The starting design is an antibody Fv that finds no well-defined position on its target, a bacterial methylase associated with pseudaminic acid biosynthesis. All structures and changes in binding described here come from computation, not experiment.

The target sequence is: MHNSSILDFVPSRQWDLTLIKGVLIHINPEALPQVYDKLFAACGSYLMVTEYYNPVPVAIPYRGHTDRLFKRDFAGEVMDRHPQLQLVDYGFVYHRDPNFPQDDITFFLMKKQ

The starting design is: VH: QVQLVQSGAEVKKPGSSVKVSCKASGGSSSNFILSWVRQAPGQGLEWMGWIIPNFGVTNYAQKFQGRVIITADESSNTAYMELNSLKSEDTAVYYCAKNPFGDFGFIFIAHINSPGIWGQGTMVTVSS VL: DIVLTQTPLSLPVSLGDQASISCRSSQSVVDNDGNNRLHWYLQKPGQSPKLLIYKMTNQFSGVPDRFSGSGSGTDFTLKISRVEAEDLGVYFCSQDIFILSYTFGAGTKLELK

A model of the two together, with the target as the first chain:
Amino acid sequence: MHNSSILDFVPSRQWDLTLIKGVLIHINPEALPQVYDKLFAACGSYLMVTEYYNPVPVAIPYRGHTDRLFKRDFAGEVMDRHPQLQLVDYGFVYHRDPNFPQDDITFFLMKKQ
Amino acid sequence: QVQLVQSGAEVKKPGSSVKVSCKASGGSSSNFILSWVRQAPGQGLEWMGWIIPNFGVTNYAQKFQGRVIITADESSNTAYMELNSLKSEDTAVYYCAKNPFGDFGFIFIAHINSPGIWGQGTMVTVSS
Amino acid sequence: DIVLTQTPLSLPVSLGDQASISCRSSQSVVDNDGNNRLHWYLQKPGQSPKLLIYKMTNQFSGVPDRFSGSGSGTDFTLKISRVEAEDLGVYFCSQDIFILSYTFGAGTKLELK
Repeated sequence: MHNSSILDFVPSRQWDLTLIKGVLIHINPEALPQVYDKLFAACGSYLMVTEYYNPVPVAIPYRGHTDRLFKRDFAGEVMDRHPQLQLVDYGFVYHRDPNFPQDDITFFLMKKQ
Repeated sequence: QVQLVQSGAEVKKPGSSVKVSCKASGGSSSNFILSWVRQAPGQGLEWMGWIIPNFGVTNYAQKFQGRVIITADESSNTAYMELNSLKSEDTAVYYCAKNPFGDFGFIFIAHINSPGIWGQGTMVTVSS
Repeated sequence: DIVLTQTPLSLPVSLGDQASISCRSSQSVVDNDGNNRLHWYLQKPGQSPKLLIYKMTNQFSGVPDRFSGSGSGTDFTLKISRVEAEDLGVYFCSQDIFILSYTFGAGTKLELK
């Protein structure tokens, strides 16, 4: 039931740039394909995924729960499901970067072909 | 309502660098694309690159790749454009300009239209 | 990559005249949604550019009805039905079909005869 507002979201149009940050990590993995389809449908040109990355799916213990925080290759999974998306840029925002002081996070910028 | 205020004019020698600031005031959201555009005297407009300040993501026009660095300080609502290895043809007015985002609470969206909010411009003169 | 060619480069007018300014793109600027991503700005002396028309036909907030845009694909026209003194300045077309390839025309100076 986490982030149920995105699961209820029905995109009525496309946007030049669609960004998601810190949301996919809290989605039940079984619901991720549906969310990927919604992001793709909302994307007219560019999709940016900014999440905690891991090359393999893992569930992270969070306040005594094992079903609330997930790390995985979200951008790779979205591109595998929607091959029209092509990776344009990616990067790592380091928590000690004085220009962007936040938790370590990765971004992936994809263009819809 | 939202205003973009830029740093003052600068005179630079060839081979040096310039760093122009752009401070946003009166705005309620830091979710936006900030572009830098320059205009040589008597000439047209030339896009240099953009930044999404709160994401730290930049994108540069190919002509300026390797010479331009766009950064932001979210705590002061100020963005910066630094142009290195200045040449006389870099003499121009440098503008910052802003496109807003929409926000659904779980995603952010933008139409990348032409920017509607522009700074007043910063004249940079490169001469020996 | 996409070159915008404006004609004429200088357009002398009398107040009250109708004026037409052309912009031709080297490639189509029609996006996946069918929008012509061609925009028009006015720059008055000593001022920053101001947006007039976006996506070919849409008037930006506060722009007088005497400004209109038309065209398709590669050929675009800005019309001013009755030129007023405040309309004098340089008009630029611009395109943003690709987020990485944002370009402007060289400008058309609208000036009193």

Binder residues carry the prefix H: (heavy chain) or L: (light chain), target residues carry none, and numbering is sequential along each chain. Each round modifies the parent, the best design so far.

In round 1 the binder undergoes H:F106L and H:F108R, and its complex is predicted to form less readily. CDR-H3 trades two aromatic rings for a smaller hydrophobe and a positive charge. Neither design can be placed reliably, so contacts cannot explain the decline, and the starting design remains the parent.

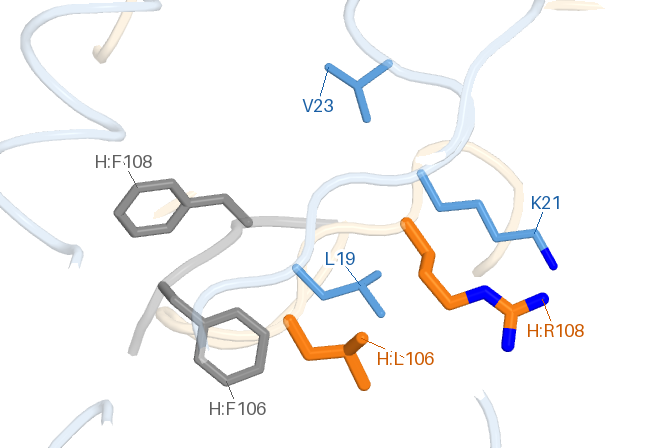
H:F106L and H:F108R near target L19, K21 and V23, with the old binder overlaid on the new pose (old side chains gray, new ones orange, target residues blue). Only one of the repeated predictions is pictured each time, with dashes for its possible hydrogen bonds; only those that persist from model to model count as bonds in the text.

Round 2 tests L:F98K, and predicted binding goes up. The Fv now takes a definite pose, although the new CDR-L3 lysine only grazes Y46. So faint a contact suggests that removing the phenylalanine matters more than anything the lysine adds. This variant becomes the parent.

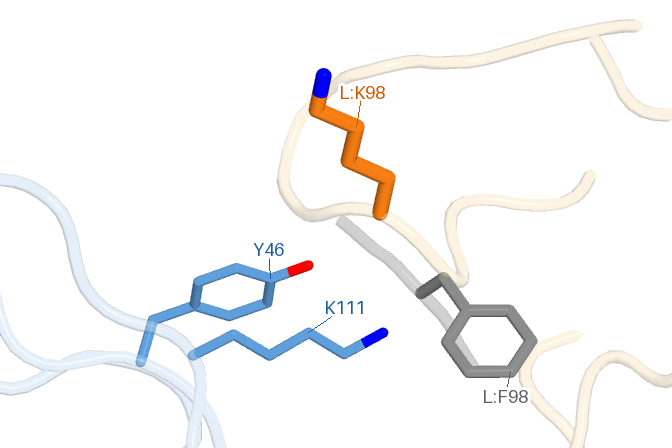
L:F98K beside target Y46 and K111.

Round 3 evaluates H:F108E with L:N32P, giving a far looser predicted binder than the parent. In the parent, H:F108 lies against L19 and shares a backbone hydrogen bond with it, while L:N32 in CDR-L1 bonds to the K112 backbone and touches Q113. The variant has no dependable pose. Glutamate is a poor partner for leucine, and proline removes a hydrogen-bonding side chain while constraining the loop, so either could be responsible. Both are discarded.

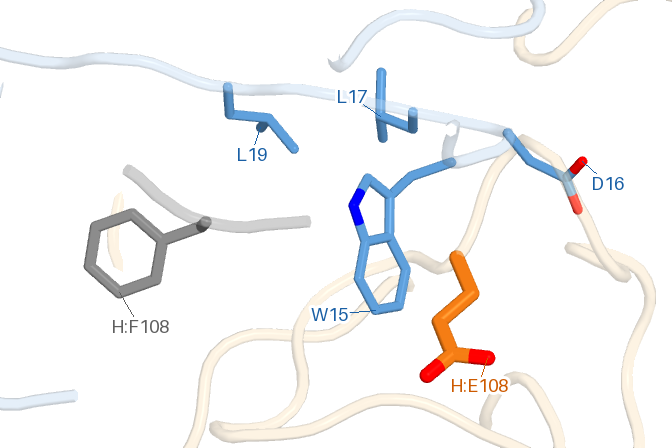
H:F108E overlaid on the parent's pose, near target W15, D16, L17 and L19.

With H:G105K and H:I112G in round 4, the complex is expected to form less readily. H:G105 has no lasting target contact, whereas H:I112 rests against D16 and L17 and makes a backbone hydrogen bond to D16. The pose becomes uncertain, perhaps because glycine at H:112 removes packing, or because lysine at H:105 restricts a bend in CDR-H3. The parent is retained.

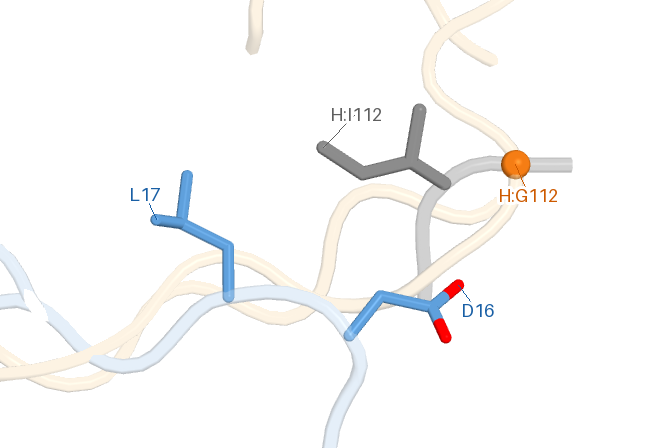
H:I112G overlaid on the parent's pose, beside target D16 and L17.

Round 5 introduces L:K98V, and predicted binding stays about level. Valine brushes Y46 as lightly as lysine does. That such different side chains serve equally suggests the gain in round 2 does not depend on a positive charge. The parent keeps its lysine.

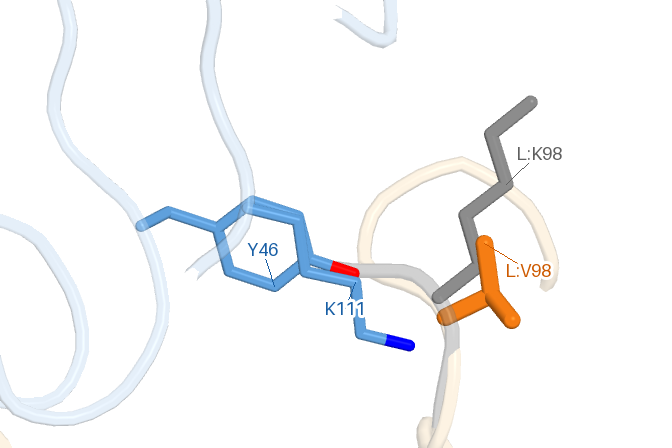
L:K98V beside target Y46 and K111.

The pair under evaluation in round 6 is H:I52M and H:A110R, and the result is modelled as a much looser binder. In the parent, H:I52 of CDR-H2 contacts L19, and H:A110 forms backbone-to-backbone hydrogen bonds with D16 and L17. Such close pairing may leave little room for arginine, and flexible methionine may fit L19 less well than isoleucine. The variant cannot be placed with confidence, and neither substitution is kept.

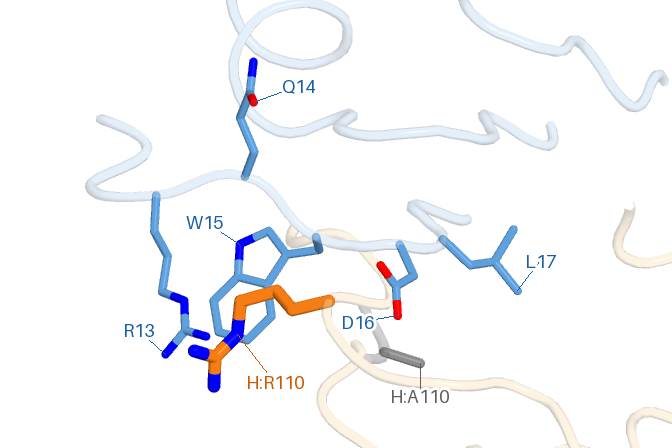
H:A110R overlaid on the parent's pose, along target R13 to L17.

When the binder undergoes H:I52Y and H:F106R in round 7, the complex is predicted to form less readily. The parent sets H:I52 against L19 and H:F106 against S5, I6 and F9, but the variant has no settled pose. These surfaces are largely nonpolar, so the bulkier tyrosine or the charged arginine could be a mismatch. The parent stands.

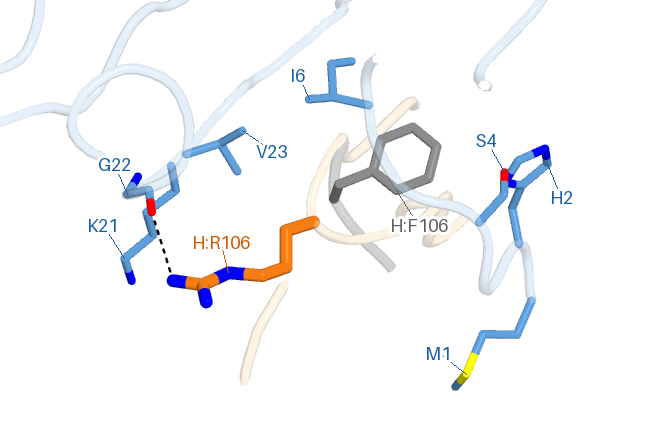
H:F106R among target residues including I6, K21 and V23.

Round 8 brings H:I109F and H:H111D, and computed binding rises. Phenylalanine at H:109 keeps the isoleucine's contacts with W15 and T18 and also reaches F9, joining two target aromatics. At H:111, a hydrogen bond to R13 becomes a salt bridge and the W15 contact persists. The aspartate also touches D16 and bonds to its backbone, though this brings two negative charges close.

Nearby, H:I107 gains I6 and H:I112 gains Y46, while H:F106 leaves S5, I6 and F9. Better aromatic packing and charge pairing are both plausible causes, and the two substitutions are carried forward together.

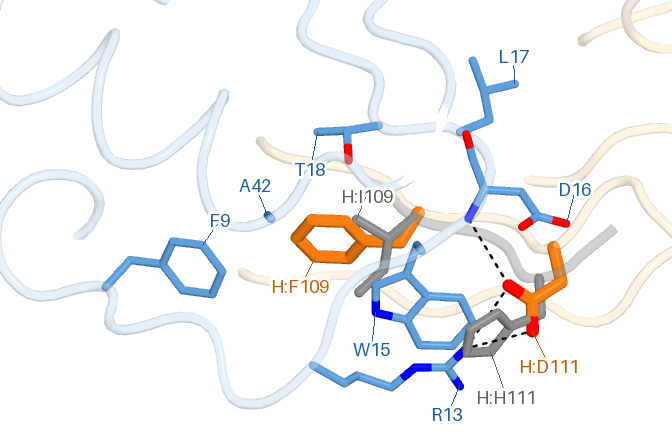
H:I109F and H:H111D with target residues including F9, R13, W15, D16 and T18.

Round 9 evaluates H:V57I, which yields a binder predicted to be about as tight as the parent. This CDR-H2 valine contacts M48 and F107, whereas isoleucine contacts only F107. The extra carbon brings no evident benefit, and valine stays in the parent.

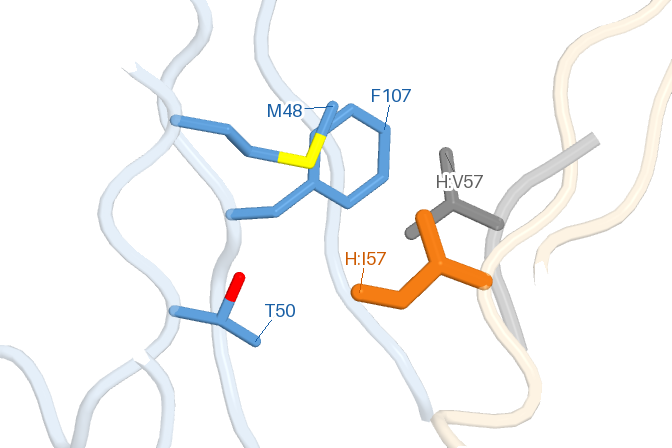
H:V57I near target M48, T50 and F107.

Given H:F101T and H:F108Y in round 10, the complex is expected to form more readily. H:101 only skims W15 with either side chain. H:108 keeps its backbone hydrogen bond with L19 but no longer packs against it in this model, and H:D111 loses its packing against D16. The contacts do not explain the improvement, but both substitutions enter the parent.

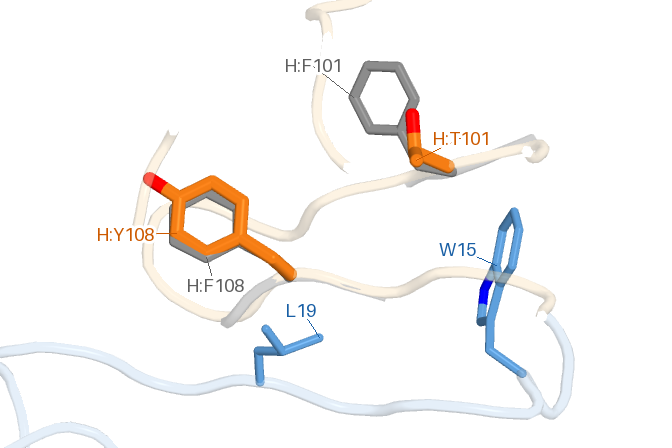
H:F101T and H:F108Y near target W15 and L19.

Round 11 makes the single substitution H:F109D, and predicted binding falls sharply. The phenylalanine sits among F9, W15 and T18, and with aspartate there the Fv has no reliable pose. A small, charged side chain probably both leaves this patch unfilled and pays a cost for shedding water. The parent keeps H:F109.

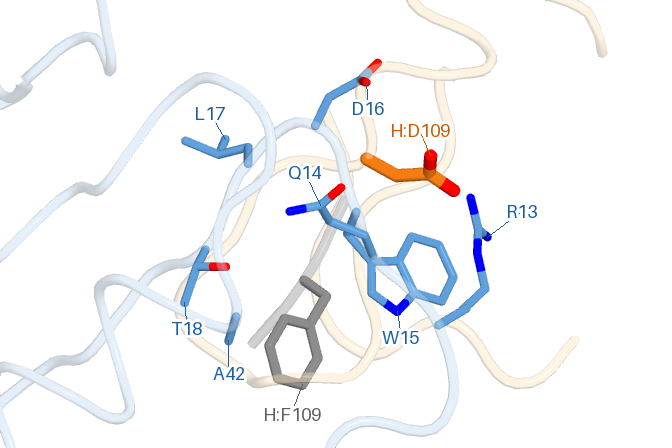
H:F109D overlaid on the parent's pose, near target residues including W15, T18 and A42.

Under evaluation in round 12 are H:F104V and H:D111N, and the modelled binder is roughly as tight as the parent. Valine preserves the contact with F9. Asparagine keeps the W15 contact and the bond to the D16 backbone, and now packs against D16, while H:F106 regains S5. The R13 salt bridge disappears, but so does the like charge beside D16, and these effects may cancel. Neither substitution is adopted.

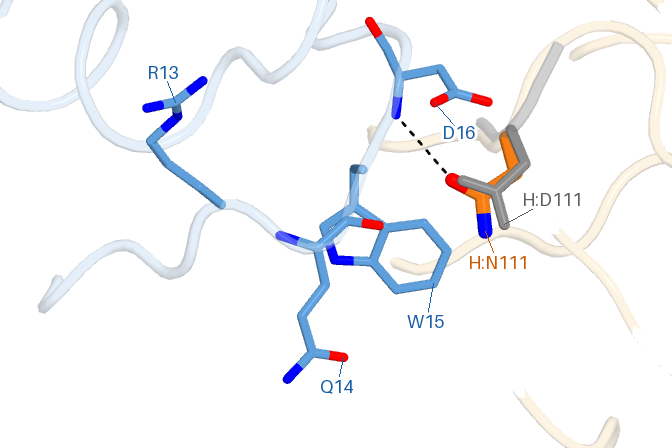
H:D111N beside target R13, Q14, W15 and D16.

In round 13 the binder takes on H:I33F and H:I112L, and its complex is predicted to form more readily. In CDR-H1, phenylalanine at H:33 packs against L17, which isoleucine scarcely reaches. Leucine at H:112 preserves the backbone bond to D16 and the contacts with D16, L17 and Y46, and H:D111 again packs against D16. Fuller cover of L17 is a reasonable explanation, though neither substitution is tested alone. Both are kept.

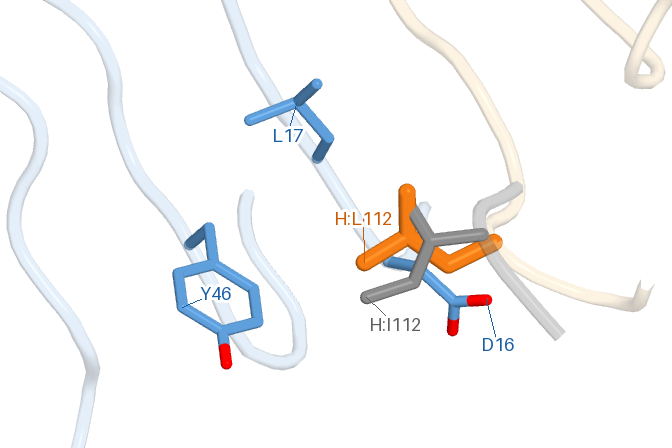
H:I112L against target D16, L17 and Y46.

Round 14 combines H:V57I with H:S114G, and predicted binding goes up. Isoleucine again keeps F107 and loses M48, while H:114 in CDR-H3 has no persistent target contact in either form. H:F55 gains a backbone hydrogen bond to Q102 and L:N32 a hydrogen bond to Q113, as packing is lost between H:F55 and T50 and between H:D111 and D16. Since H:V57I alone is neutral in an earlier parent, the glycine may help by letting the loop settle differently, although a joint effect is also possible. The pair is carried forward.

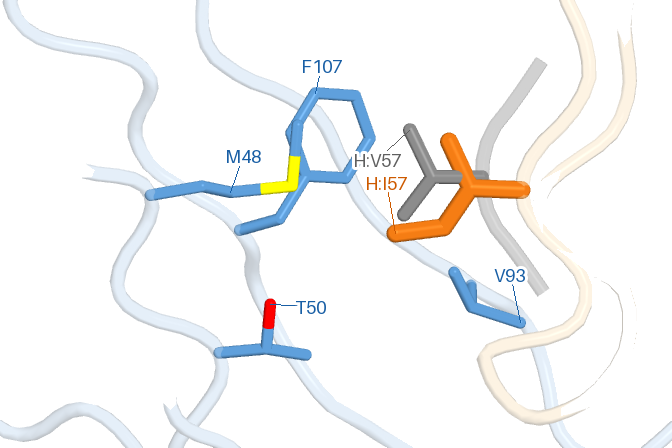
H:V57I with target M48, T50, V93 and F107.

Round 15 assesses H:F104L and L:M56A, and the resulting binder is computed to be about as tight as the parent. Leucine maintains the contact with F9, and L:56 in CDR-L2 has no stable target partner before or after. H:F55 picks up T50 and H:F106 picks up S5 and I6, while H:I107 loses L39. With round 12, this suggests that H:104 does not need a ring. The parent is unchanged.

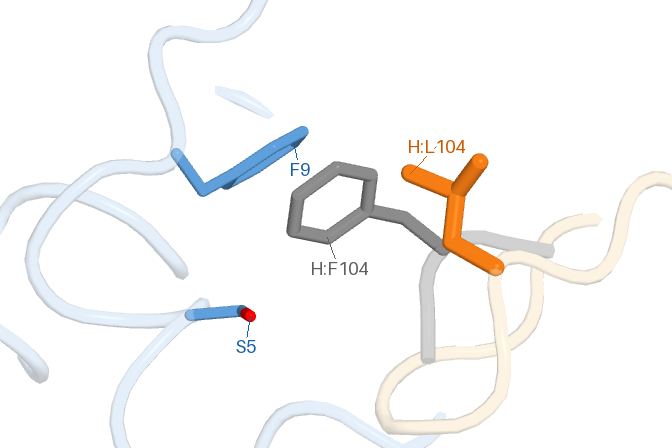
H:F104L near target S5 and F9.

With H:L112R and L:N32T in round 16, the complex is expected to form about as readily as before. Arginine keeps the backbone bond to D16 and the packing against D16 and Y46, and trades the L17 contact for a salt bridge with D16. However, L:K55 loses its own bridge to that aspartate. Threonine at L:32 exchanges the Q113 contacts for a bond to the K112 backbone. Elsewhere, H:F55 and H:D111 gain packing while H:Y108 loses it against L19. Gains and losses appear to balance, and the parent is retained.

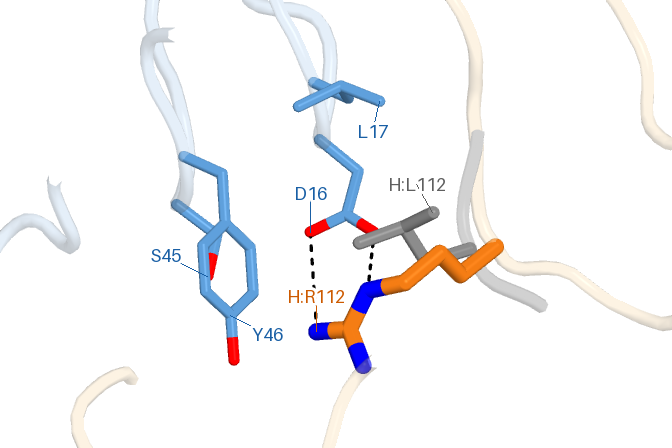
H:L112R beside target D16, L17, S45 and Y46.

The best design overall is that of round 14, which has a confidently modelled interface and is predicted to bind far better than the start. It carries H:I33F, H:V57I, H:F101T, H:F108Y, H:I109F, H:H111D, H:I112L, H:S114G and L:F98K.

Its sequence is: VH: QVQLVQSGAEVKKPGSSVKVSCKASGGSSSNFFLSWVRQAPGQGLEWMGWIIPNFGITNYAQKFQGRVIITADESSNTAYMELNSLKSEDTAVYYCAKNPTGDFGFIYFADLNGPGIWGQGTMVTVSS VL: DIVLTQTPLSLPVSLGDQASISCRSSQSVVDNDGNNRLHWYLQKPGQSPKLLIYKMTNQFSGVPDRFSGSGSGTDFTLKISRVEAEDLGVYFCSQDIKILSYTFGAGTKLELK

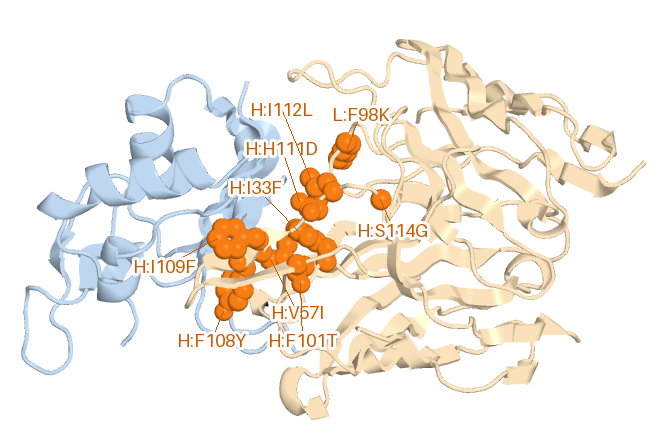
The whole final complex, with the target pale blue, the binder pale orange and the side chains that differ from the start as orange spheres.

Against this target, the predictions favor a CDR-H3 that pairs its backbone with the stretch from D16 to L19, through H:108, H:110 and H:112, and surrounds those bonds with nonpolar side chains. The clearest preference is for a large hydrophobe at H:109, where phenylalanine meets F9, W15 and T18. Around it, the favored design has an aromatic at H:108, a small residue at H:110, and aliphatic residues at H:107 (against I6, F9 and L39) and H:112 (against L17 and Y46). H:111 suits a hydrogen-bonding side chain, although its salt bridge with R13 appears dispensable, and H:104 accepts several hydrophobes.

CDR-H2 supplies a second, largely nonpolar surface, with H:I52 and H:F55 on L19, H:I57 on F107, and H:I51 and H:T58 on F100. The light chain adds L:I99 against Y46 and L109, and polar links from L:K55 to D16 and from L:N32 to Q113. Positions with little contact can also matter, as lysine or valine is favored over phenylalanine at L:98.

The predictions argue most directly against aspartate at H:109. On the weaker evidence of paired substitutions, they also discourage charges at H:105, H:106, H:108 and H:110, methionine or tyrosine at H:52, glycine at H:112 and proline at L:32. Charge is accommodated beside R13 and D16, while the surface formed by F9, W15 and L19 is best met with nonpolar side chains that leave the backbone pairing intact.